A helical surface poses a chemical dilemma: charged and nonpolar side chains lie close together, and a binder that covers the greasy ones must also compensate the charges it strips of water. Here the target is a four-helix bundle protein from Bacteroidota, and the binder is a nanobody. All structures and binding outcomes are computed predictions, not measurements.

Target sequence: MRDYKKLEVWNMAVDLSVEVYQATSVFPKSELYGITSQIQRAVISIPSNISEGVGRETEKQFSQYLHFAYGFACELETQLIIANRLEHLSDDSFNSITEKLIHLQKKIFNLNKLLNKQS

Starting nanobody: QVQLQESGGGLVQAGGSLRLSCAASGRTSHLSVYGWFRKAPGKEREFVAAIITIIDLTYYADSVKGRFAFSRDNAKNTVYLQMNSLKPEDTAVYYCVADFAGFDPDDPDQEDAYWGQGTQVTVSS

Structure prediction before any mutation:
């Protein structure tokens, strides 16, 4: 059985999810069902789609789920920018999290690029 | 920190075989892609082969398909490249590359990856 837990991009995404949950835990209560909920859903979707892709039968299916994970990573980046401009997310937390998110985006993209060389 | 050590290069006659080894040491548990690039004199580095270790999926450049094969020994943190039916055109320095996430086969410099020192393969006619 393929063990997605050994895949570095999955572990990076899980670690980022924990960091984002911690950073958003101090957002105003007025955002609990607003941007807080949206950020938390987007960041969890990254490792969830990676692991589902590993569990699929074909390389094309794996590639499609990596593409979904990449899309959620871009959605998250947008939401973090908004949270920072609203001053819910400090500049230090924003810069730290965004650096890791951009690194993760690049690695998901490159893994997917490798999967597509077979055709 | 990860260090990669290649071995197994040398001089061989055309049609012959060599097996390259790449032993990884350091913080290797996060490495998910290993690859080989090669550099011939007067050419840029070019992609040879890669493996995604958790799914055992291998990729080869068209010029080496059917002649080169990946294998690995998880207990030794080592990957191998079996090179058969060698041609003079295969003469190059072969570099092992590992990336802790994603590997870009189109980037001959791979700035965000770990590189070995290289091993010379020379195929005589």
């Amino acid at each position: 059985m393929r063990d997605y837990k050994k895949l570095e991009v999955w572990n990076m995404a899980v670690d980022l999810s924990v960091e984002v949950y911690q950073a958003t835990s101090v957002f105003p209560k007025s955002e609990l069902y607003g941007i807080t909920s949206q950020i938390q859903r987007a960041v969890i979707s990254i490792p969830s789609n990676i692991s589902e892709g590993v569990g699929r039968e074909t390389e094309k299916q794996f590639s499609q789920y990596l593409h979904f994970a990449y899309g959620f990573a871009c959605e998250l980046e947008t939401q973090l920018i908004i949270a920072n401009r609203l001053e819910h997310l400090s500049d230090d937390s924003f810069n730290s999290i965004t650096e890791k998110l951009i690194h993760l985006q690049k690695k998901i993209f490159n893994l997917n690029k490798l999967l597509n060389k077979q055709s | 920190q990860v260090q990669l050590q290649e071995s197994g290069g040398g001089l061989v006659q055309a049609g012959g075989s060599l097996r390259l080894s790449c032993a990884a040491s350091g913080r290797t548990s996060h490495l998910s892609v290993y690859g080989w690039f090669r550099k011939a004199p007067g050419k840029e580095r070019e992609f040879v082969a890669a493996i995604i270790t958790i799914i055992d999926l291998t990729y080869y450049a068209d010029s080496v398909k059917g002649r080169f094969a990946f294998s690995r020994d998880n207990a030794k943190n080592t990957v191998y490249l079996q090179m058969n039916s060698l041609k003079p055109e295969d003469t190059a320095v072969y570099y092992c590359v590992a990336d802790f996430a994603g590997f870009d086969p189109d980037d001959p410099d791979q700035e965000d990856a770990y590189w070995g020192q290289g091993t010379q393969v020379t195929v005589s006619s």

Residues are numbered sequentially along each chain, not by an antibody scheme. Each design is made from the current lead and compared with it. The first lead is the starting nanobody, which has no reliable modelled pose.

The first design combines A101→W and D112→E in the binder's CDR3 loop and is predicted to bind worse. One side chain becomes much bulkier and the other slightly longer, but neither version docks convincingly, so contacts cannot explain the result.

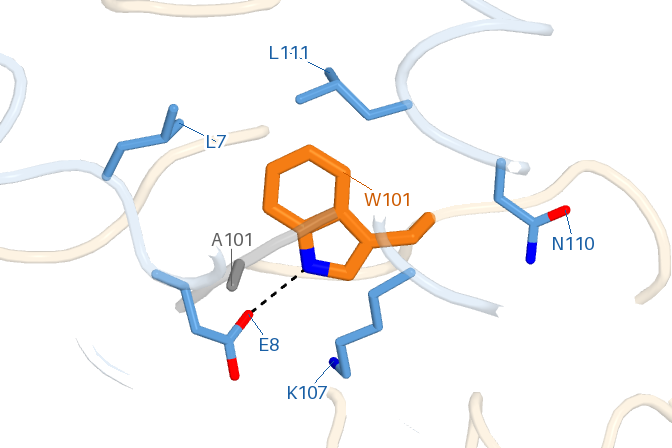
A101→W near target E8, K107 and L111, with the old binder laid onto the new pose; in close-ups the old side chain is gray, the new one orange and target residues blue. Only one of the repeated predictions is pictured each time, with dashes for its possible hydrogen bonds; the text follows the consensus of the predictions, so the two can differ.

S32→I, in CDR1, is expected to give a weaker binder. A small hydroxyl gives way to a branched hydrocarbon, and the pose remains uncertain.

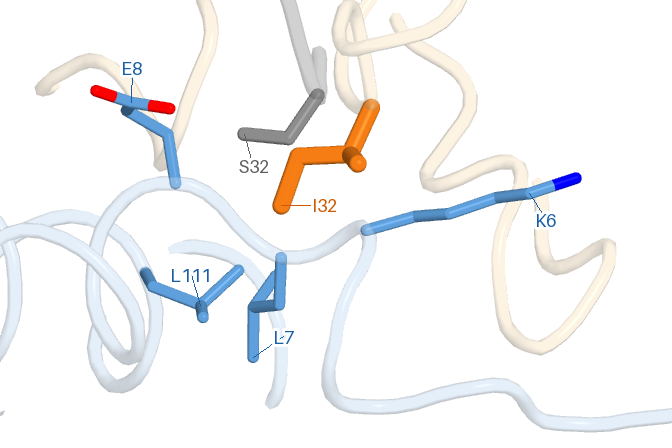
S32→I near target K6, L7 and E8.

With T58→L in CDR2 and D112→T in CDR3, the modelled interface deteriorates. The pair adds nonpolar surface and removes a negative charge, without yielding a pose that can be interpreted.

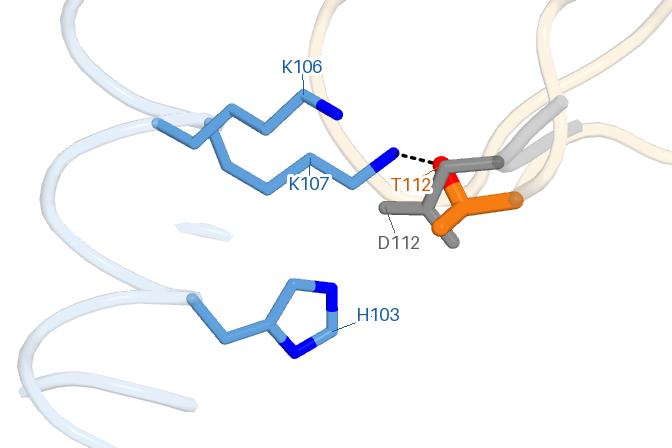
D112→T near target H103, K106 and K107.

F100→E, in CDR3, is predicted to bind better and becomes the current lead. A credible pose now appears, with the new glutamate resting against target E8. Like charges repel, so this contact does not explain the gain. Removing the aromatic ring may matter more than adding the acid.

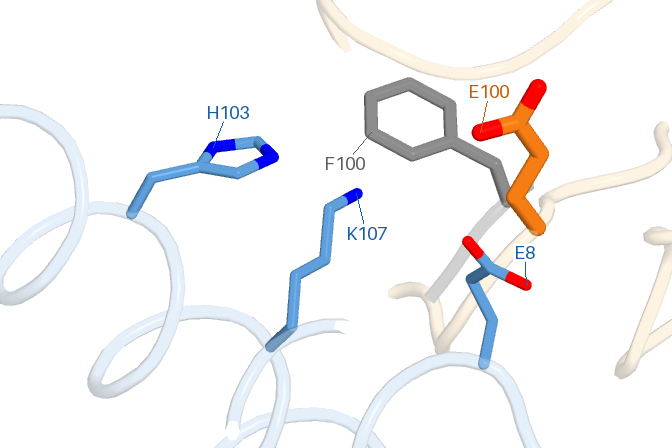
F100→E near target E8, H103 and K107.

S32→K with I52→Y is expected to be a much weaker binder. In the lead, binder S32 hydrogen-bonds to the backbone of target E8, while I52 in CDR2 nestles against target L111, L114 and L115. The variant has no dependable pose. Either larger side chain could disrupt a close fit.

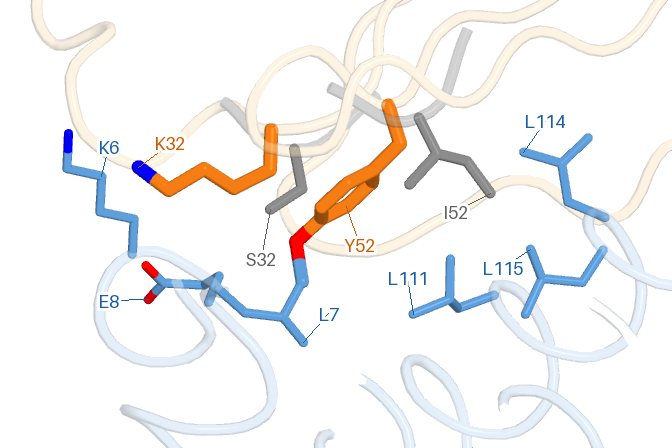
I52→Y and S32→K near target E8, L111, L114 and L115.

Y59→T in CDR2, together with E100→R, leaves predicted binding about the same, and the lead is kept. The tyrosine lies against target L115, K117 and Q118. Threonine still touches K117 and bonds to the Q118 backbone, while binder L57 takes up contact with L115. Arginine at 100 rests on target E8 without the repulsion. Unless the two effects cancel, the charge at 100 seems to matter little.

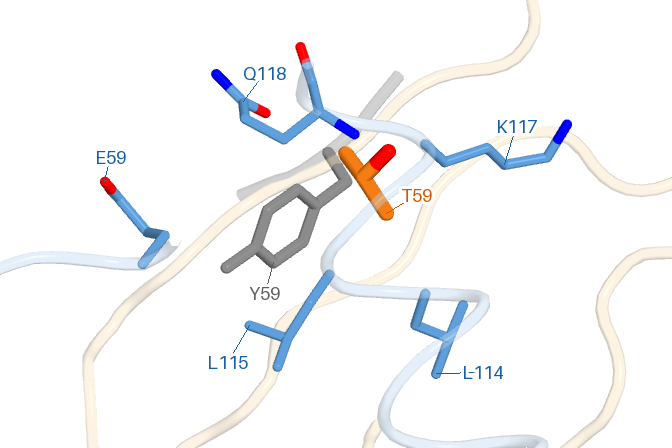
Y59→T near target L115, K117 and Q118.

With A101→P and F103→L in CDR3, the modelled interface deteriorates sharply and the pose becomes unreliable. The lead's alanine touches target K107, and its phenylalanine only grazes N110 and L114. Proline's restricted backbone or the loss of the ring could each reshape the loop.

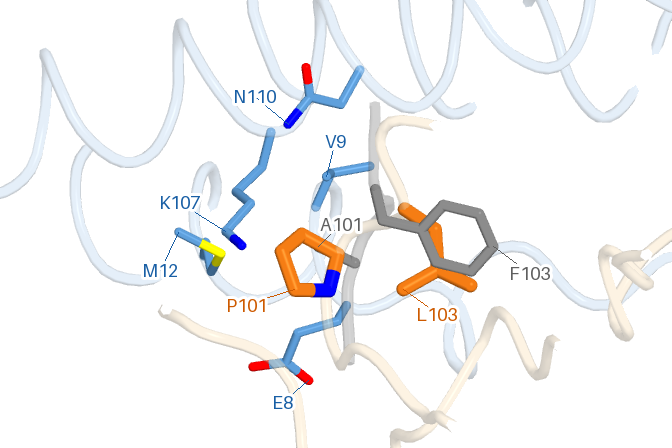
A101→P and F103→L near target E8, K107 and N110.

Y59→F with D104→V is predicted to bind far worse, with no settled pose. The first mutation removes only a hydroxyl, whereas the second removes CDR3's salt bridge to target K113. The lost ion pair is a plausible cause, though it is not tested alone.

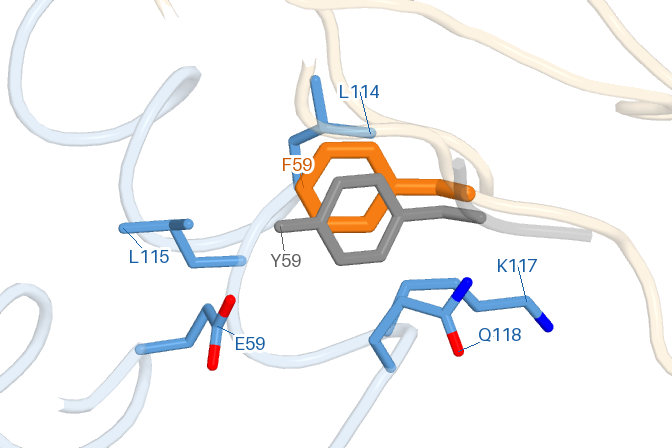
Y59→F near target E59, L115, K117 and Q118.

S32→N with E100→K is expected to bind about as well as the lead, which stays in place. Asparagine keeps the hydrogen bond to the target's E8 backbone, adds one to the K6 backbone and touches L7. Lysine lies against E8. Once more, reversing the charge at binder position 100 brings no net gain.

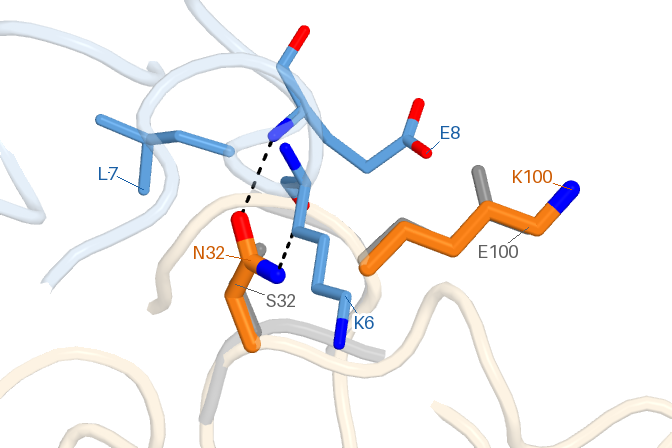
S32→N and E100→K near target K6, L7 and E8.

E100→H with F103→V is expected to be a far weaker binder, and it no longer docks reliably. Histidine replaces the acid beside target E8, and valine replaces the ring near N110 and L114. Since position 100 has accepted either charge, suspicion falls on the valine, although a ring at 100 could also be unwelcome.

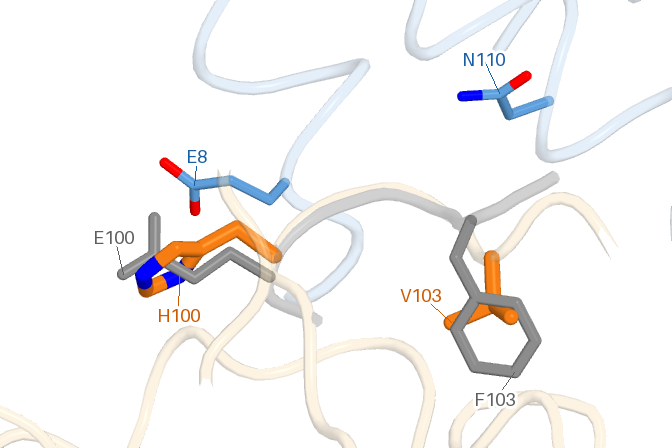
E100→H and F103→V near target E8 and N110.

D99→V with A101→H, both in CDR3, is predicted to bind much worse. Both original residues meet target K107, the aspartate through a salt bridge and the alanine through packing. Removing that charge or crowding the lysine might account for the loss of a defined pose.

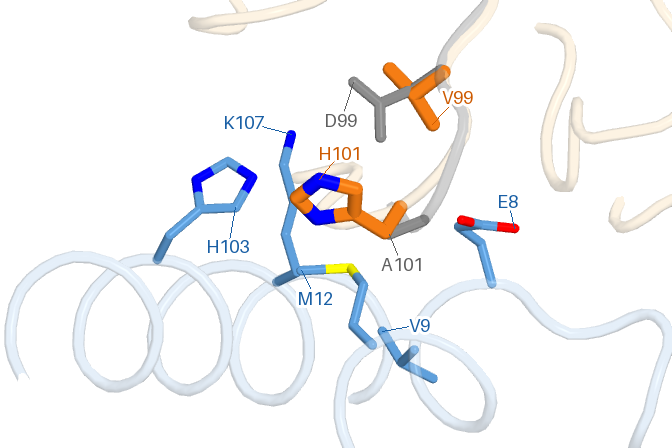
A101→H and D99→V near target E8, H103 and K107, with the variant laid onto the earlier design's pose.

With I54→V in CDR2 and D106→K in CDR3, the modelled interface deteriorates and the pose is uncertain. Valine shortens a side chain that touches target L7 and V54. Lysine puts a positive charge where aspartate paired with target K113 and K117, which is chemically the more drastic change.

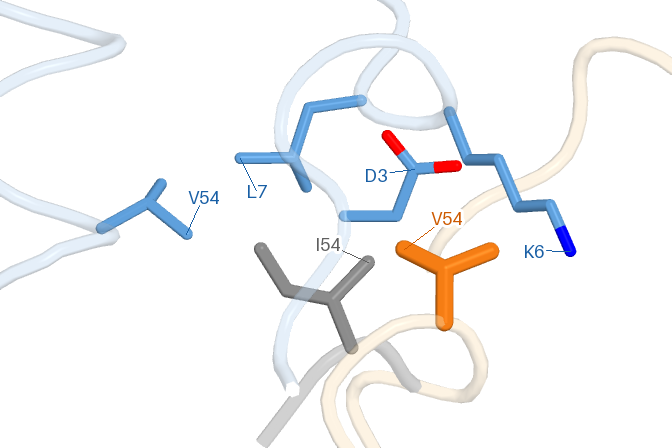
Binder I54→V near target L7 and V54.

F103→N alone is predicted to bind far worse, again without a trustworthy pose. The phenylalanine's light contact with target N110 and L114 hardly explains so large an effect. Its ring may instead support the shape of CDR3, which would also fit the results for the designs carrying leucine or valine here.

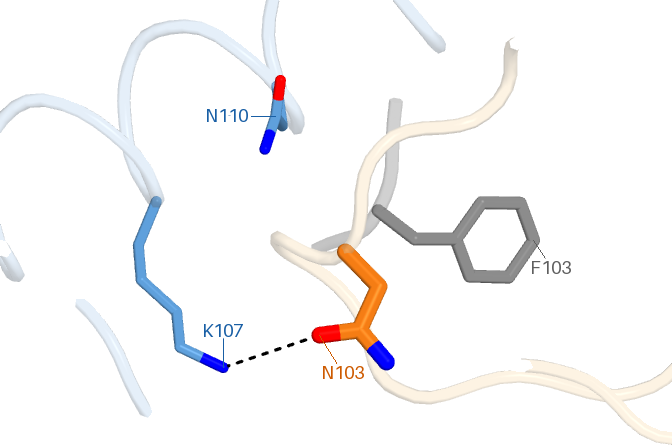
F103→N near target K107 and N110.

G102→Q with P105→S, in CDR3, is expected to be a much weaker binder and lacks a convincing pose. The glycine backbone hydrogen-bonds to target K107, and the proline lies against K113, L114 and K117. Glutamine may be too long for so close an approach, or the loop may miss proline's rigidity and packing.

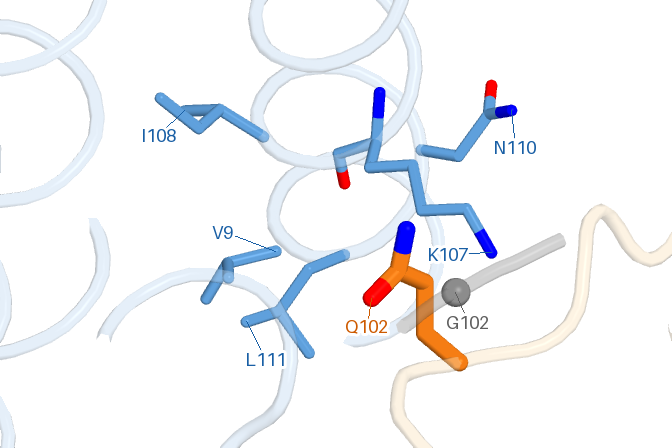
G102→Q near target K107, N110 and L111.

With I55→R in CDR2 and G102→S, the modelled interface improves greatly, and this design becomes the current lead. Isoleucine had touched target R2 and F62, whereas arginine hydrogen-bonds to the backbone of target V54. Serine keeps glycine's backbone bond, adds hydrogen bonds to the target backbone at K107 and L111, and fits against N110 and L111. Elsewhere, binder H30 loses its bond to target E8 and binder Y60 reaches target S119. Both mutations supply polar partners for the target's main chain, and either may contribute.

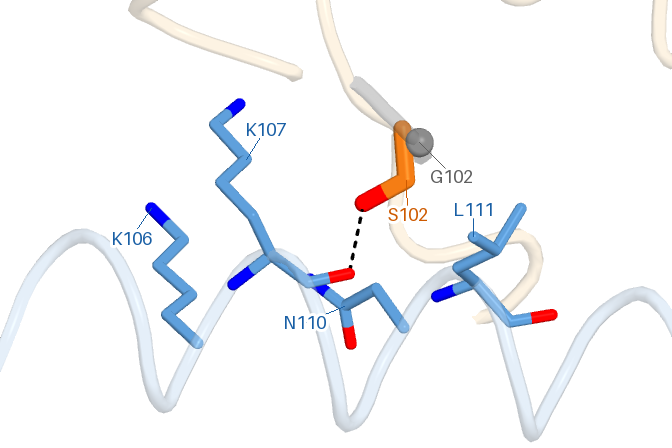
G102→S near target K107, N110 and L111.

Y59→W is predicted to bind far worse. In the current lead, the tyrosine hydrogen-bonds to target E59 and covers L114, L115 and K117. Tryptophan touches only K117 and Q118, and binder Y60 loses contact with target S119. The larger ring apparently cannot reproduce either the polar bond or the fit against the leucines.

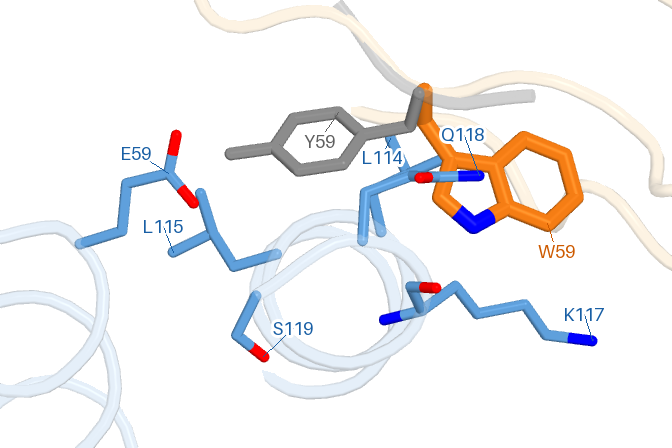
Binder Y59→W near target E59, L114, L115 and K117.

L57→S with Y59→R, both in CDR2, is expected to be a much stronger binder and takes the lead. Leucine merely rested against target E59, but serine hydrogen-bonds to it. Arginine turns tyrosine's hydrogen bond with that same glutamate into a salt bridge, and also bonds to the target backbone at L115 and K117. Binder I52 regains target L114, and binder I54 reaches target F62. Surrounding the carboxylate with donors probably helps, although the two mutations cannot be credited separately.

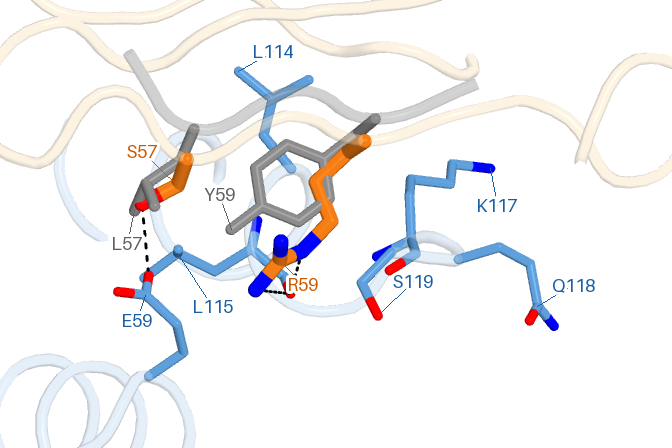
Binder Y59→R and L57→S near target E59, L115, K117 and S119.

This last lead is the best design overall. It carries I55→R, L57→S, Y59→R, F100→E and G102→S, has a confidently modelled interface, and is predicted to bind far better than the starting nanobody.

Final sequence: QVQLQESGGGLVQAGGSLRLSCAASGRTSHLSVYGWFRKAPGKEREFVAAIITIRDSTRYADSVKGRFAFSRDNAKNTVYLQMNSLKPEDTAVYYCVADEASFDPDDPDQEDAYWGQGTQVTVSS

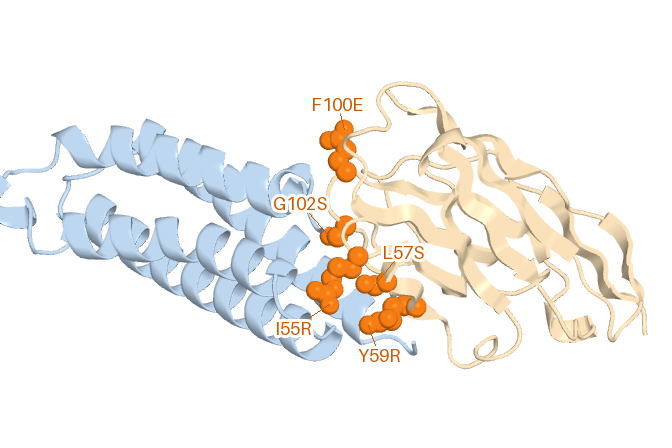
The final complex, with the target pale blue, the binder pale orange and the side chains that differ from the start shown as orange spheres.

The predictions favor a binder that meets two oppositely charged regions while covering the leucines between them. In CDR2, R55, S57 and R59 gather around target E59, and both arginines also bond to the target's backbone. In CDR3, acids answer the target's lysines: D99 and D112 pair with K107, D104 with K113, and D106 with K113 and K117. Nonpolar contact comes from binder I52 on target L111, L114 and L115, from binder I54 on target L7, V54 and F62, and from binder F47, F103 and P105 around target L114.

Where the binder approaches the target's main chain, the models favor small polar side chains, namely serine at 102 and serine or asparagine at 32. Position 100 appears to accept a flexible side chain of either charge. The clearest things to avoid are tryptophan at 59, a return to phenylalanine at 100, and loss of the ring at 103. Paired mutations also caution, less directly, against removing the CDR3 acids or P105 and against enlarging binder positions 52 and 101.